Target, small ribosomal subunit protein uS8c from Nephroselmis olivacea: MIQDTIADMLTRIRNANAMRIYTVCMPMTSVAREIAVILETEGWIDSWKEASVNSLILRLKYRGAKQQPILTGLRRVSRSGCRVYVSAKEVPKVLGGMGTAIISTSKGIMTDREARNHRLGGEVICLIW

Starting nanobody, numbered sequentially along its chain: EVQLVESGGGLVQPGGSLRLSCAASGRTSSISRVGWFRQAPGQEREFVALIIFSGSRTDYSDSAKGRFTISRDNAKNTVYLQMNSLKPEDTGVYFCAAALNTPEMKIYWGQGTQVTVSS

Here is the predicted structure of the unmutated complex.
Amino acid sequence: MIQDTIADMLTRIRNANAMRIYTVCMPMTSVAREIAVILETEGWIDSWKEASVNSLILRLKYRGAKQQPILTGLRRVSRSGCRVYVSAKEVPKVLGGMGTAIISTSKGIMTDREARNHRLGGEVICLIW
Amino acid sequence: EVQLVESGGGLVQPGGSLRLSCAASGRTSSISRVGWFRQAPGQEREFVALIIFSGSRTDYSDSAKGRFTISRDNAKNTVYLQMNSLKPEDTGVYFCAAALNTPEMKIYWGQGTQVTVSS
Repeated sequence: MIQDTIADMLTRIRNANAMRIYTVCMPMTSVAREIAVILETEGWIDSWKEASVNSLILRLKYRGAKQQPILTGLRRVSRSGCRVYVSAKEVPKVLGGMGTAIISTSKGIMTDREARNHRLGGEVICLIW
Repeated sequence: EVQLVESGGGLVQPGGSLRLSCAASGRTSSISRVGWFRQAPGQEREFVALIIFSGSRTDYSDSAKGRFTISRDNAKNTVYLQMNSLKPEDTGVYFCAAALNTPEMKIYWGQGTQVTVSS
């Protein structure tokens, strides 16, 4: 299911971040790829690629010799049994706009800023900071 | 703890330029990103520009694109906002804000600097 895939992806990223692992592998799905594109574009990860065995590979970012994670917070919002939908005016801001919320809209998965610019509401997937 | 002090605001004619500075002190090594925000009288504080310290990533509001440039001087712990082609609608109090590289979701704000664009 889509929610199982999202939960798995977020858990793998969180675990890798905690262990300072640079490479995270997970099953490829269209939703996981769309999320990976946003993470890269917004500067939360270094890069992503599709591997030959229907796998998605992310390269995580760390700062300095102490390997401080760039992605410091990752919180799932909408989950099975407790979906969270917002109108365009209710789309959340993370850190006043310095973080990212991922929104699933009728036009696809996008950032909070993109959703507000297109005047789209949707399901709030996760918050990133 | 981080303290932020803005400077460089003032009165300028339409079409003019200003460079704002945001000097950081305290635990500056923990700063992961800095943003500029502005607030016109009677309006909500709005996002203007963002610089992410872990790379050369910058981002701008639609109103700032092409006119404003955010930059950083690591040696001076200072972030700048170069504002060109200023318009009366750019008038307001400009704040810098910092977020740390920690799981705590907290913003550190400066006191703000006034920018007035009028003929």

The site on the target takes in Glu40 to Trp44, Lys61 and Arg63, Gln68 to Thr72, the Val94 to Gly99 loop, helical Arg113, and Trp129 on a strand. All structures and binding outcomes here are predictions from computer models, not measurements. Substitutions are always in the binder, and each design is compared with the working design, the best so far.

Q: Binder Thr102 in CDR3 makes a backbone hydrogen bond to target Thr72. What does T102M do to affinity?

A: It has no discernible predicted effect and is not kept. Methionine makes the same bond, which needs only the main chain.

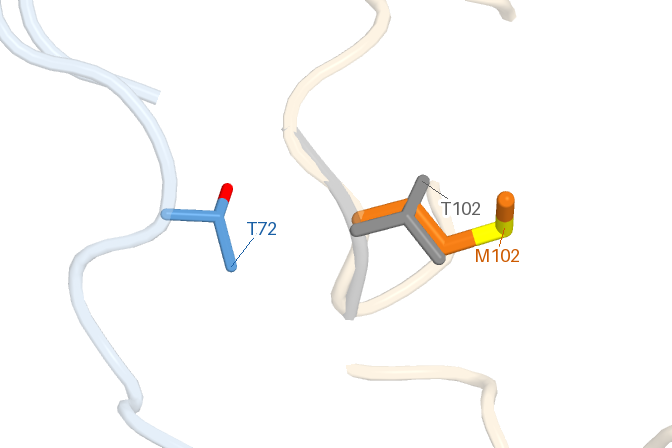
T102M beside target Thr72, with the old side chain gray, the new one orange and the target blue. In every panel, a dashed line is a polar contact in that particular model; the description keeps to bonds found in a majority of the models.

Q: Binder Ser32 grazes target Arg63, Asp59 forms a salt bridge with target Arg113 near Glu42, and Met105 rests against target Val94, Leu95 and Trp129. Does S32R+D59E+M105L enhance binding?

A: No, predicted binding is greatly diminished, and the model cannot place the binder reliably. Arg32 might repel target Arg63, but no single cause can be assigned.

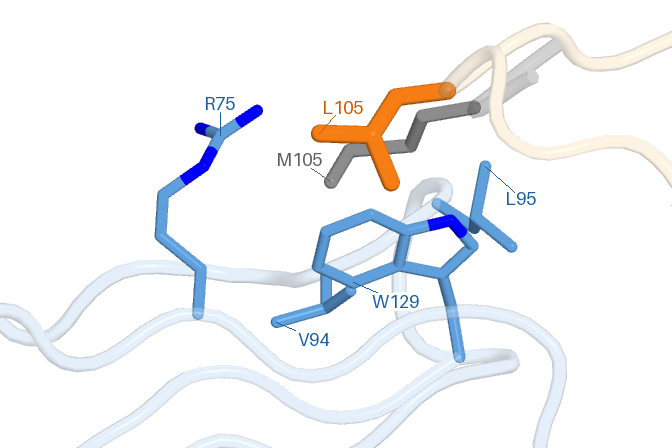
M105L with target Val94, Leu95 and Trp129.

Q: Binder Arg33 lies against target Trp44 and Met98 and hydrogen-bonds to the latter's backbone. Binder Leu50 also meets Met98, while Thr102 bonds to target Thr72. How well does R33W+L50F+T102L bind?

A: Probably far less well, with no dependable pose predicted. Losing the arginine's bond or crowding two rings around target Met98 could be responsible.

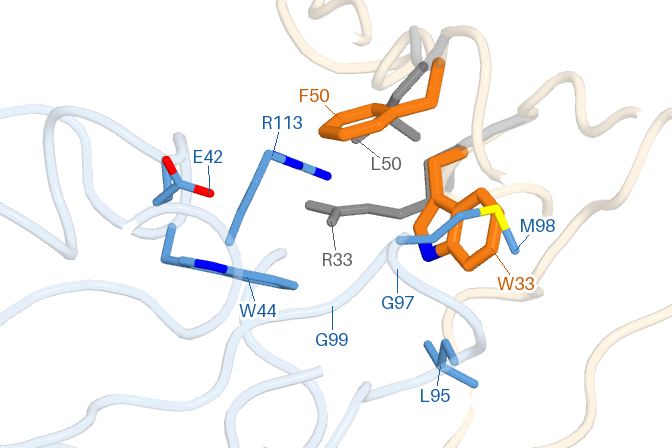
R33W+L50F overlaid on the working design's pose, near target Trp44 and Met98.

Q: Binder Gly35 brushes target Met98, Arg57 hydrogen-bonds to the backbone of target Thr41, and Ile107 covers target Leu95 and Met98. Does G35R+R57D+I107W improve binding?

A: No, predicted binding declines sharply and the pose becomes uncertain. Two much larger side chains may not fit near target Met98, and Asp57 brings negative charge toward target Glu42.

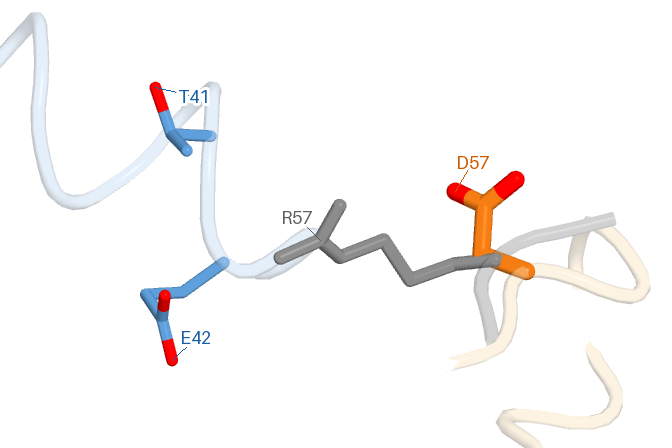
R57D overlaid on the working design's pose, near target Thr41 and Glu42.

Q: Binder Phe53 skims target Arg63. Binder Pro103 makes a backbone hydrogen bond to target Trp129, which binder Glu104 only grazes. Is F53Q+P103Q+E104L tighter or looser?

A: Looser, the model predicts. Those contacts all persist, while binder Arg57 gains target Gly43 and binder Ser54 loses target Ile70. This explains little, though proline's rigidity may have helped shape CDR3.

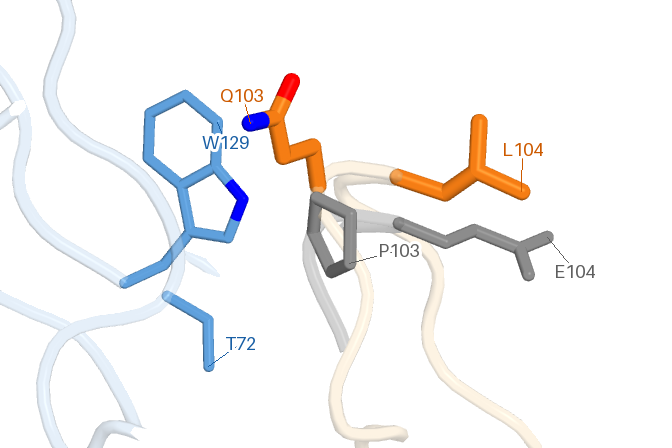
P103Q+E104L with target Thr72 and Trp129.

Q: Binder Ser30 and Glu104 lightly touch target Arg63 and Trp129, respectively, and Ile107 sits against target Leu95 and Met98. Is binding preserved, improved or reduced by S30D+E104S+I107L?

A: Preserved in the prediction, so the starting sequence remains the working design. Asp30 brushes target Gln68, Ser104 stays peripheral, and Leu107 keeps both hydrophobic partners, as suits a side chain of equal size.

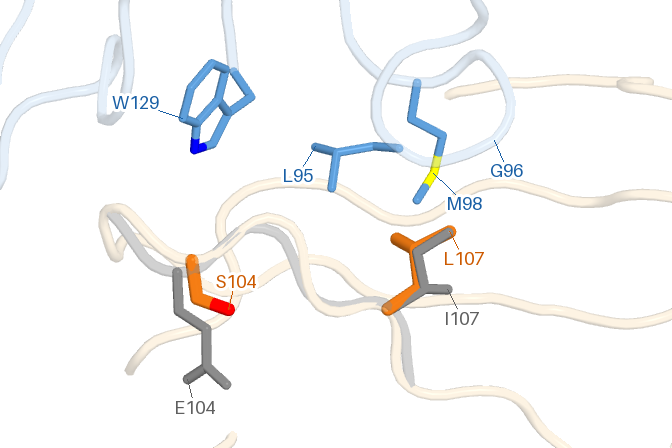
I107L+E104S with target Leu95, Met98 and Trp129.

Q: Binder Leu50 in CDR2 leans on target Met98. How does L50Y affect affinity?

A: Predicted affinity increases, and this becomes the working design. Tyr50 covers target Gly97 as well as Met98, plausibly because a flat ring lies well against exposed glycine backbone. Binder Ile52 gains target Trp44, although binder Asn101 and Met105 lose their packing against target Thr72 and Val94.

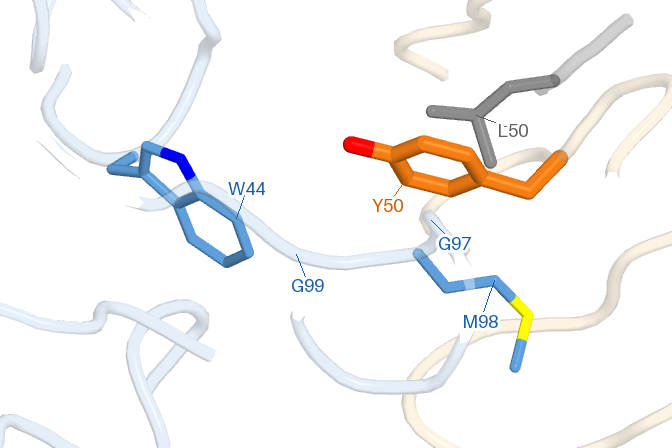
L50Y with target Trp44, Gly97 and Met98.

Q: Binder Gly35 just reaches target Met98, Tyr50 covers target Gly97 and Met98, and Asp59 pairs with target Arg113. Is binding enhanced by G35S+Y50D+D59R?

A: No, it is predicted to be much diminished. Ser35 packs against target Met98, and Arg59 gains a salt bridge to target Glu42 and hydrogen bonds to Met98 and Thr100. However, Arg59 now sits near the like-charged target Arg113, and Asp50 hardly reaches Met98. Lost hydrophobic cover and repulsion may outweigh the new bonds.

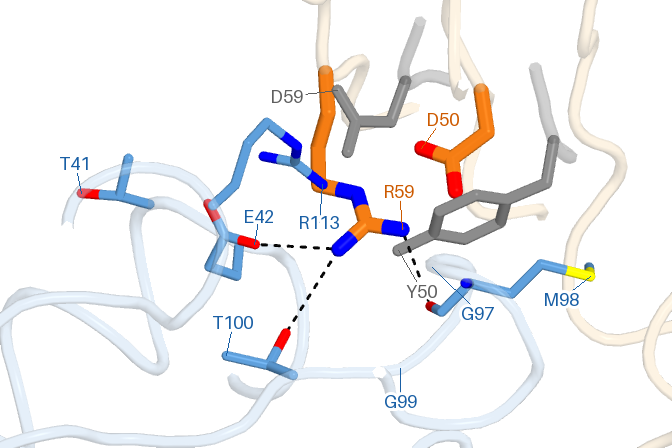
D59R+Y50D with target Glu42, Met98, Thr100 and Arg113.

Q: In the working design, binder Arg57 hydrogen-bonds to the backbone of target Thr41 and Glu42 and lies along Glu42 and Gly43. How well does R57G bind?

A: Probably less well, by the model's estimate. Gly57 makes no lasting contact, and binder Tyr50 and Ile52 lose target Gly97 and Trp44. The arginine appears to secure CDR2 at this acidic helix end.

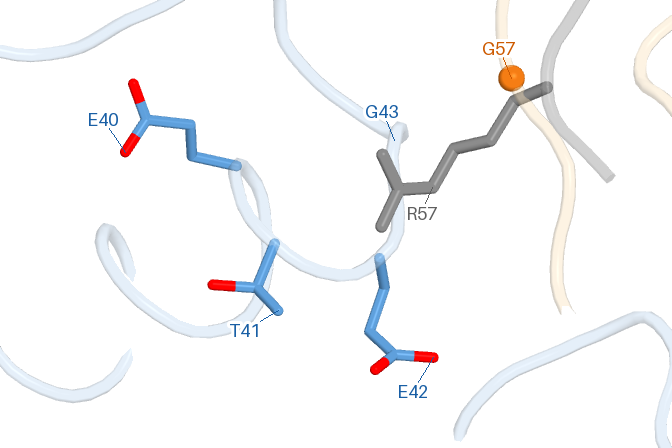
R57G with target Glu40 to Gly43.

Q: Binder Leu100 and Lys106 graze target Thr72 and Leu95, respectively, while Ile107 meets target Leu95 and Met98. Does L100I+K106S+I107V improve binding?

A: No, predicted binding falls steeply. All three positions keep their partners, so local contacts do not explain the drop. Elsewhere, binder Phe47, Ile52 and Arg57 lose contacts while Ser29 and Asn101 gain hydrogen bonds, suggesting a shifted fit.

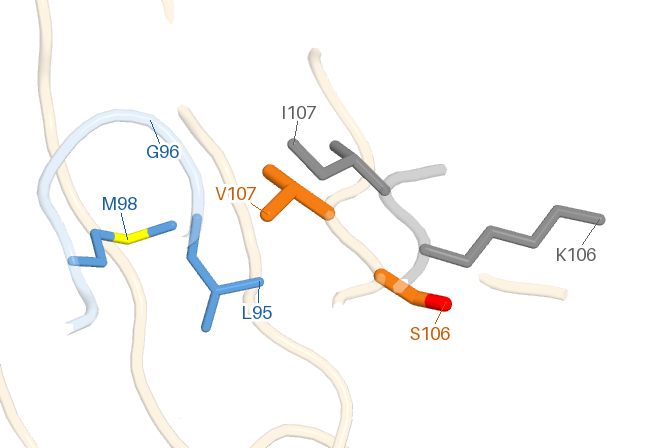
I107V+K106S with target Leu95, Gly96 and Met98.

Q: Binder Ser32 skims target Arg63 and Thr72, Arg57 bonds to target Thr41 and Glu42, and Leu100 brushes target Thr72. Is S32N+R57V+L100V tighter or looser?

A: It is modelled as looser. Asn32 adds only faint contacts, Val100 loses touch, and Val57 merely grazes target Lys61. Losing the arginine's bonds is a likely contributor, given R57G.

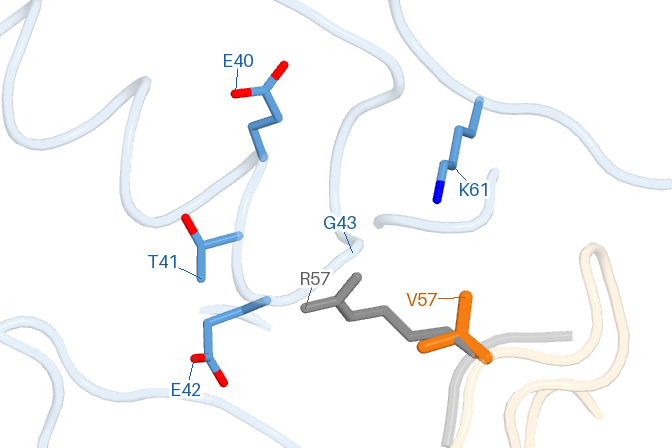
R57V with target Thr41, Glu42 and Lys61.

Q: Binder Tyr50 covers target Gly97 and Met98, Ala99 scarcely reaches target Leu95 and Met98, and Thr102 now only brushes target Thr72 and Trp129. Is binding preserved, improved or reduced by Y50L+A99T+T102E?

A: Improved in the prediction, and all three enter the working design. Leu50 keeps target Met98 but loses Gly97, Thr99 fills space against target Leu95 and Met98, and Glu102 restores the backbone bond to target Thr72. Binder Arg33 and Asn101 gain hydrogen bonds to target Glu42 and Gln68. Since tyrosine beat leucine earlier, the gain probably involves position 99, 102 or both.

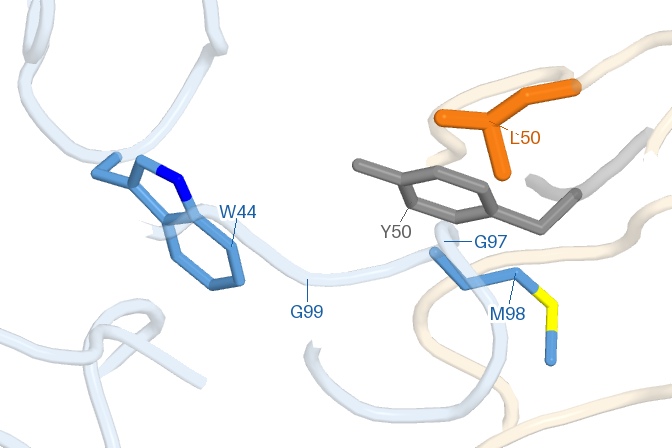
Y50L with target Trp44, Gly97 and Met98.

Q: Binder Gly55 and Ser56 make no stable target contact, and Met105 rests against target Leu95 and Trp129. What does G55N+S56D+M105Q do to affinity?

A: Predicted affinity increases greatly, giving a new working design. Asn55 hydrogen-bonds to the backbone of target Glu40 and Thr41, Asp56 stays uninvolved, and Gln105 keeps methionine's partners. An amide suits the exposed carbonyls of a helix end, making Asn55 a plausible contributor, though it is not tested alone.

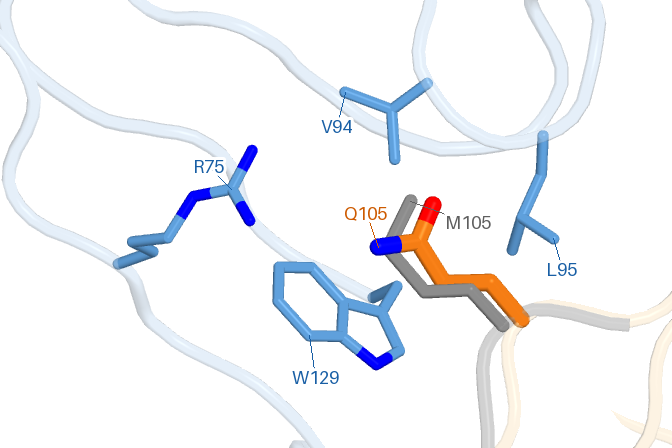
M105Q with target Leu95 and Trp129.

Q: Binder Thr28 in CDR1 only just touches target Arg63. Does T28V enhance binding?

A: No, predicted binding is essentially unaltered, and the substitution is dropped. The similarly shaped valine makes the same glancing contact, so the hydroxyl seems dispensable.

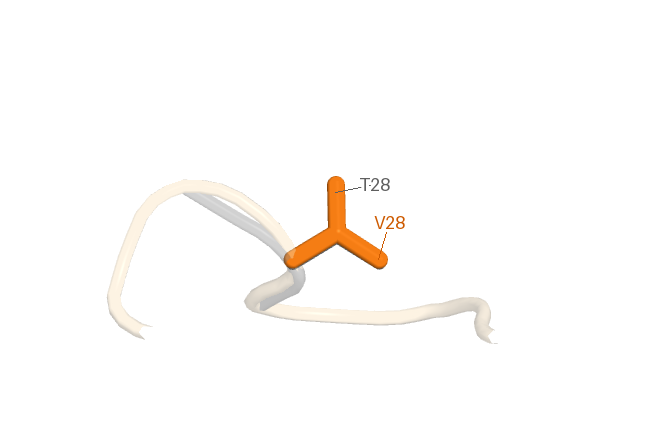
T28V, with no target residue near enough to draw.

Q: Binder Asn55 bonds to target Glu40 and Thr41, Glu102 bonds to target Thr72, and Gln105 meets target Leu95 and Trp129. How well does N55G+E102T+Q105M bind?

A: Probably far less well, according to the model. Thr102 and Met105 keep those contacts, but Gly55 has none. Binder Ser54 also loses hydrogen bonds to target Gly43 and Lys61, and binder Asn101 its bond to target Gln68. This points toward Asn55 without isolating it.

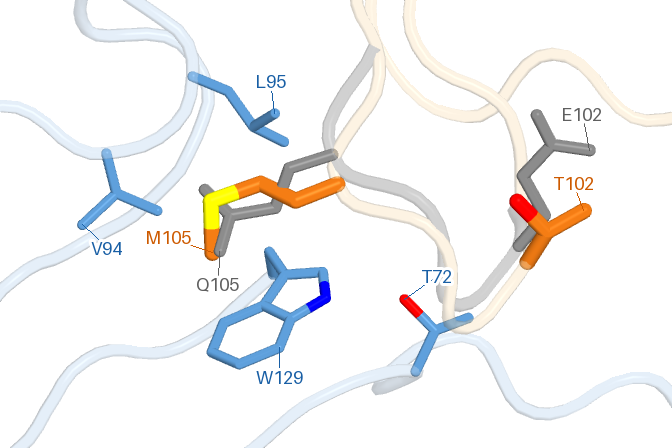
Q105M+E102T with target Thr72, Leu95 and Trp129.

The best design carries G55N+S56D+A99T+T102E+M105Q. It has a confidently modelled interface and is predicted to bind far better than the start.

Final sequence: EVQLVESGGGLVQPGGSLRLSCAASGRTSSISRVGWFRQAPGQEREFVALIIFSNDRTDYSDSAKGRFTISRDNAKNTVYLQMNSLKPEDTGVYFCAATLNEPEQKIYWGQGTQVTVSS

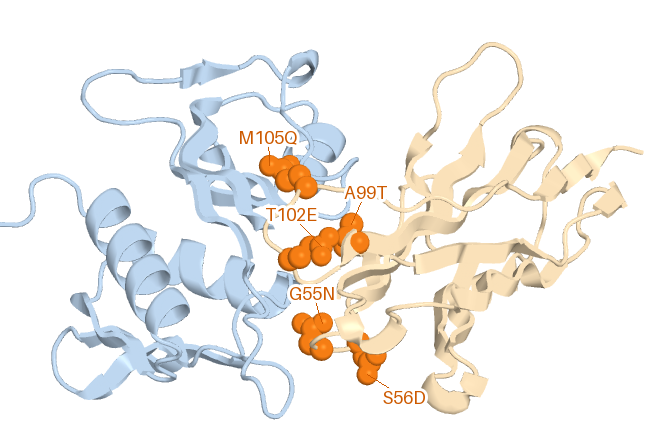
The final complex, with the target pale blue, the binder pale orange and side chains changed from the start as orange spheres.

For this target, the predictions favor close, largely nonpolar cover of Leu95 and Met98, supplied by binder Phe37, Leu50, Ala97, Thr99 and Ile107. Position 50 also accepts tyrosine, and 107 leucine. Beside target Trp129, a long unbranched side chain fits at binder 105, with glutamine in the best design.

Along target Glu40 to Trp44, the predictions favor hydrogen-bond donors at binder Arg33, Ser54 and Asn55, with Arg57 alongside and Asp59 facing target Arg113. Main-chain bonds from binder 29 and 31 to target Arg63, and from 101 to 103 to target Gln68, Thr72 and Trp129, complete the interface.

The clearest thing to avoid is removing the Arg57 side chain. Bulky additions near target Met98, aspartate at binder 50, arginine at 59 and glycine back at 55 also look unfavorable, though that evidence comes from combined substitutions.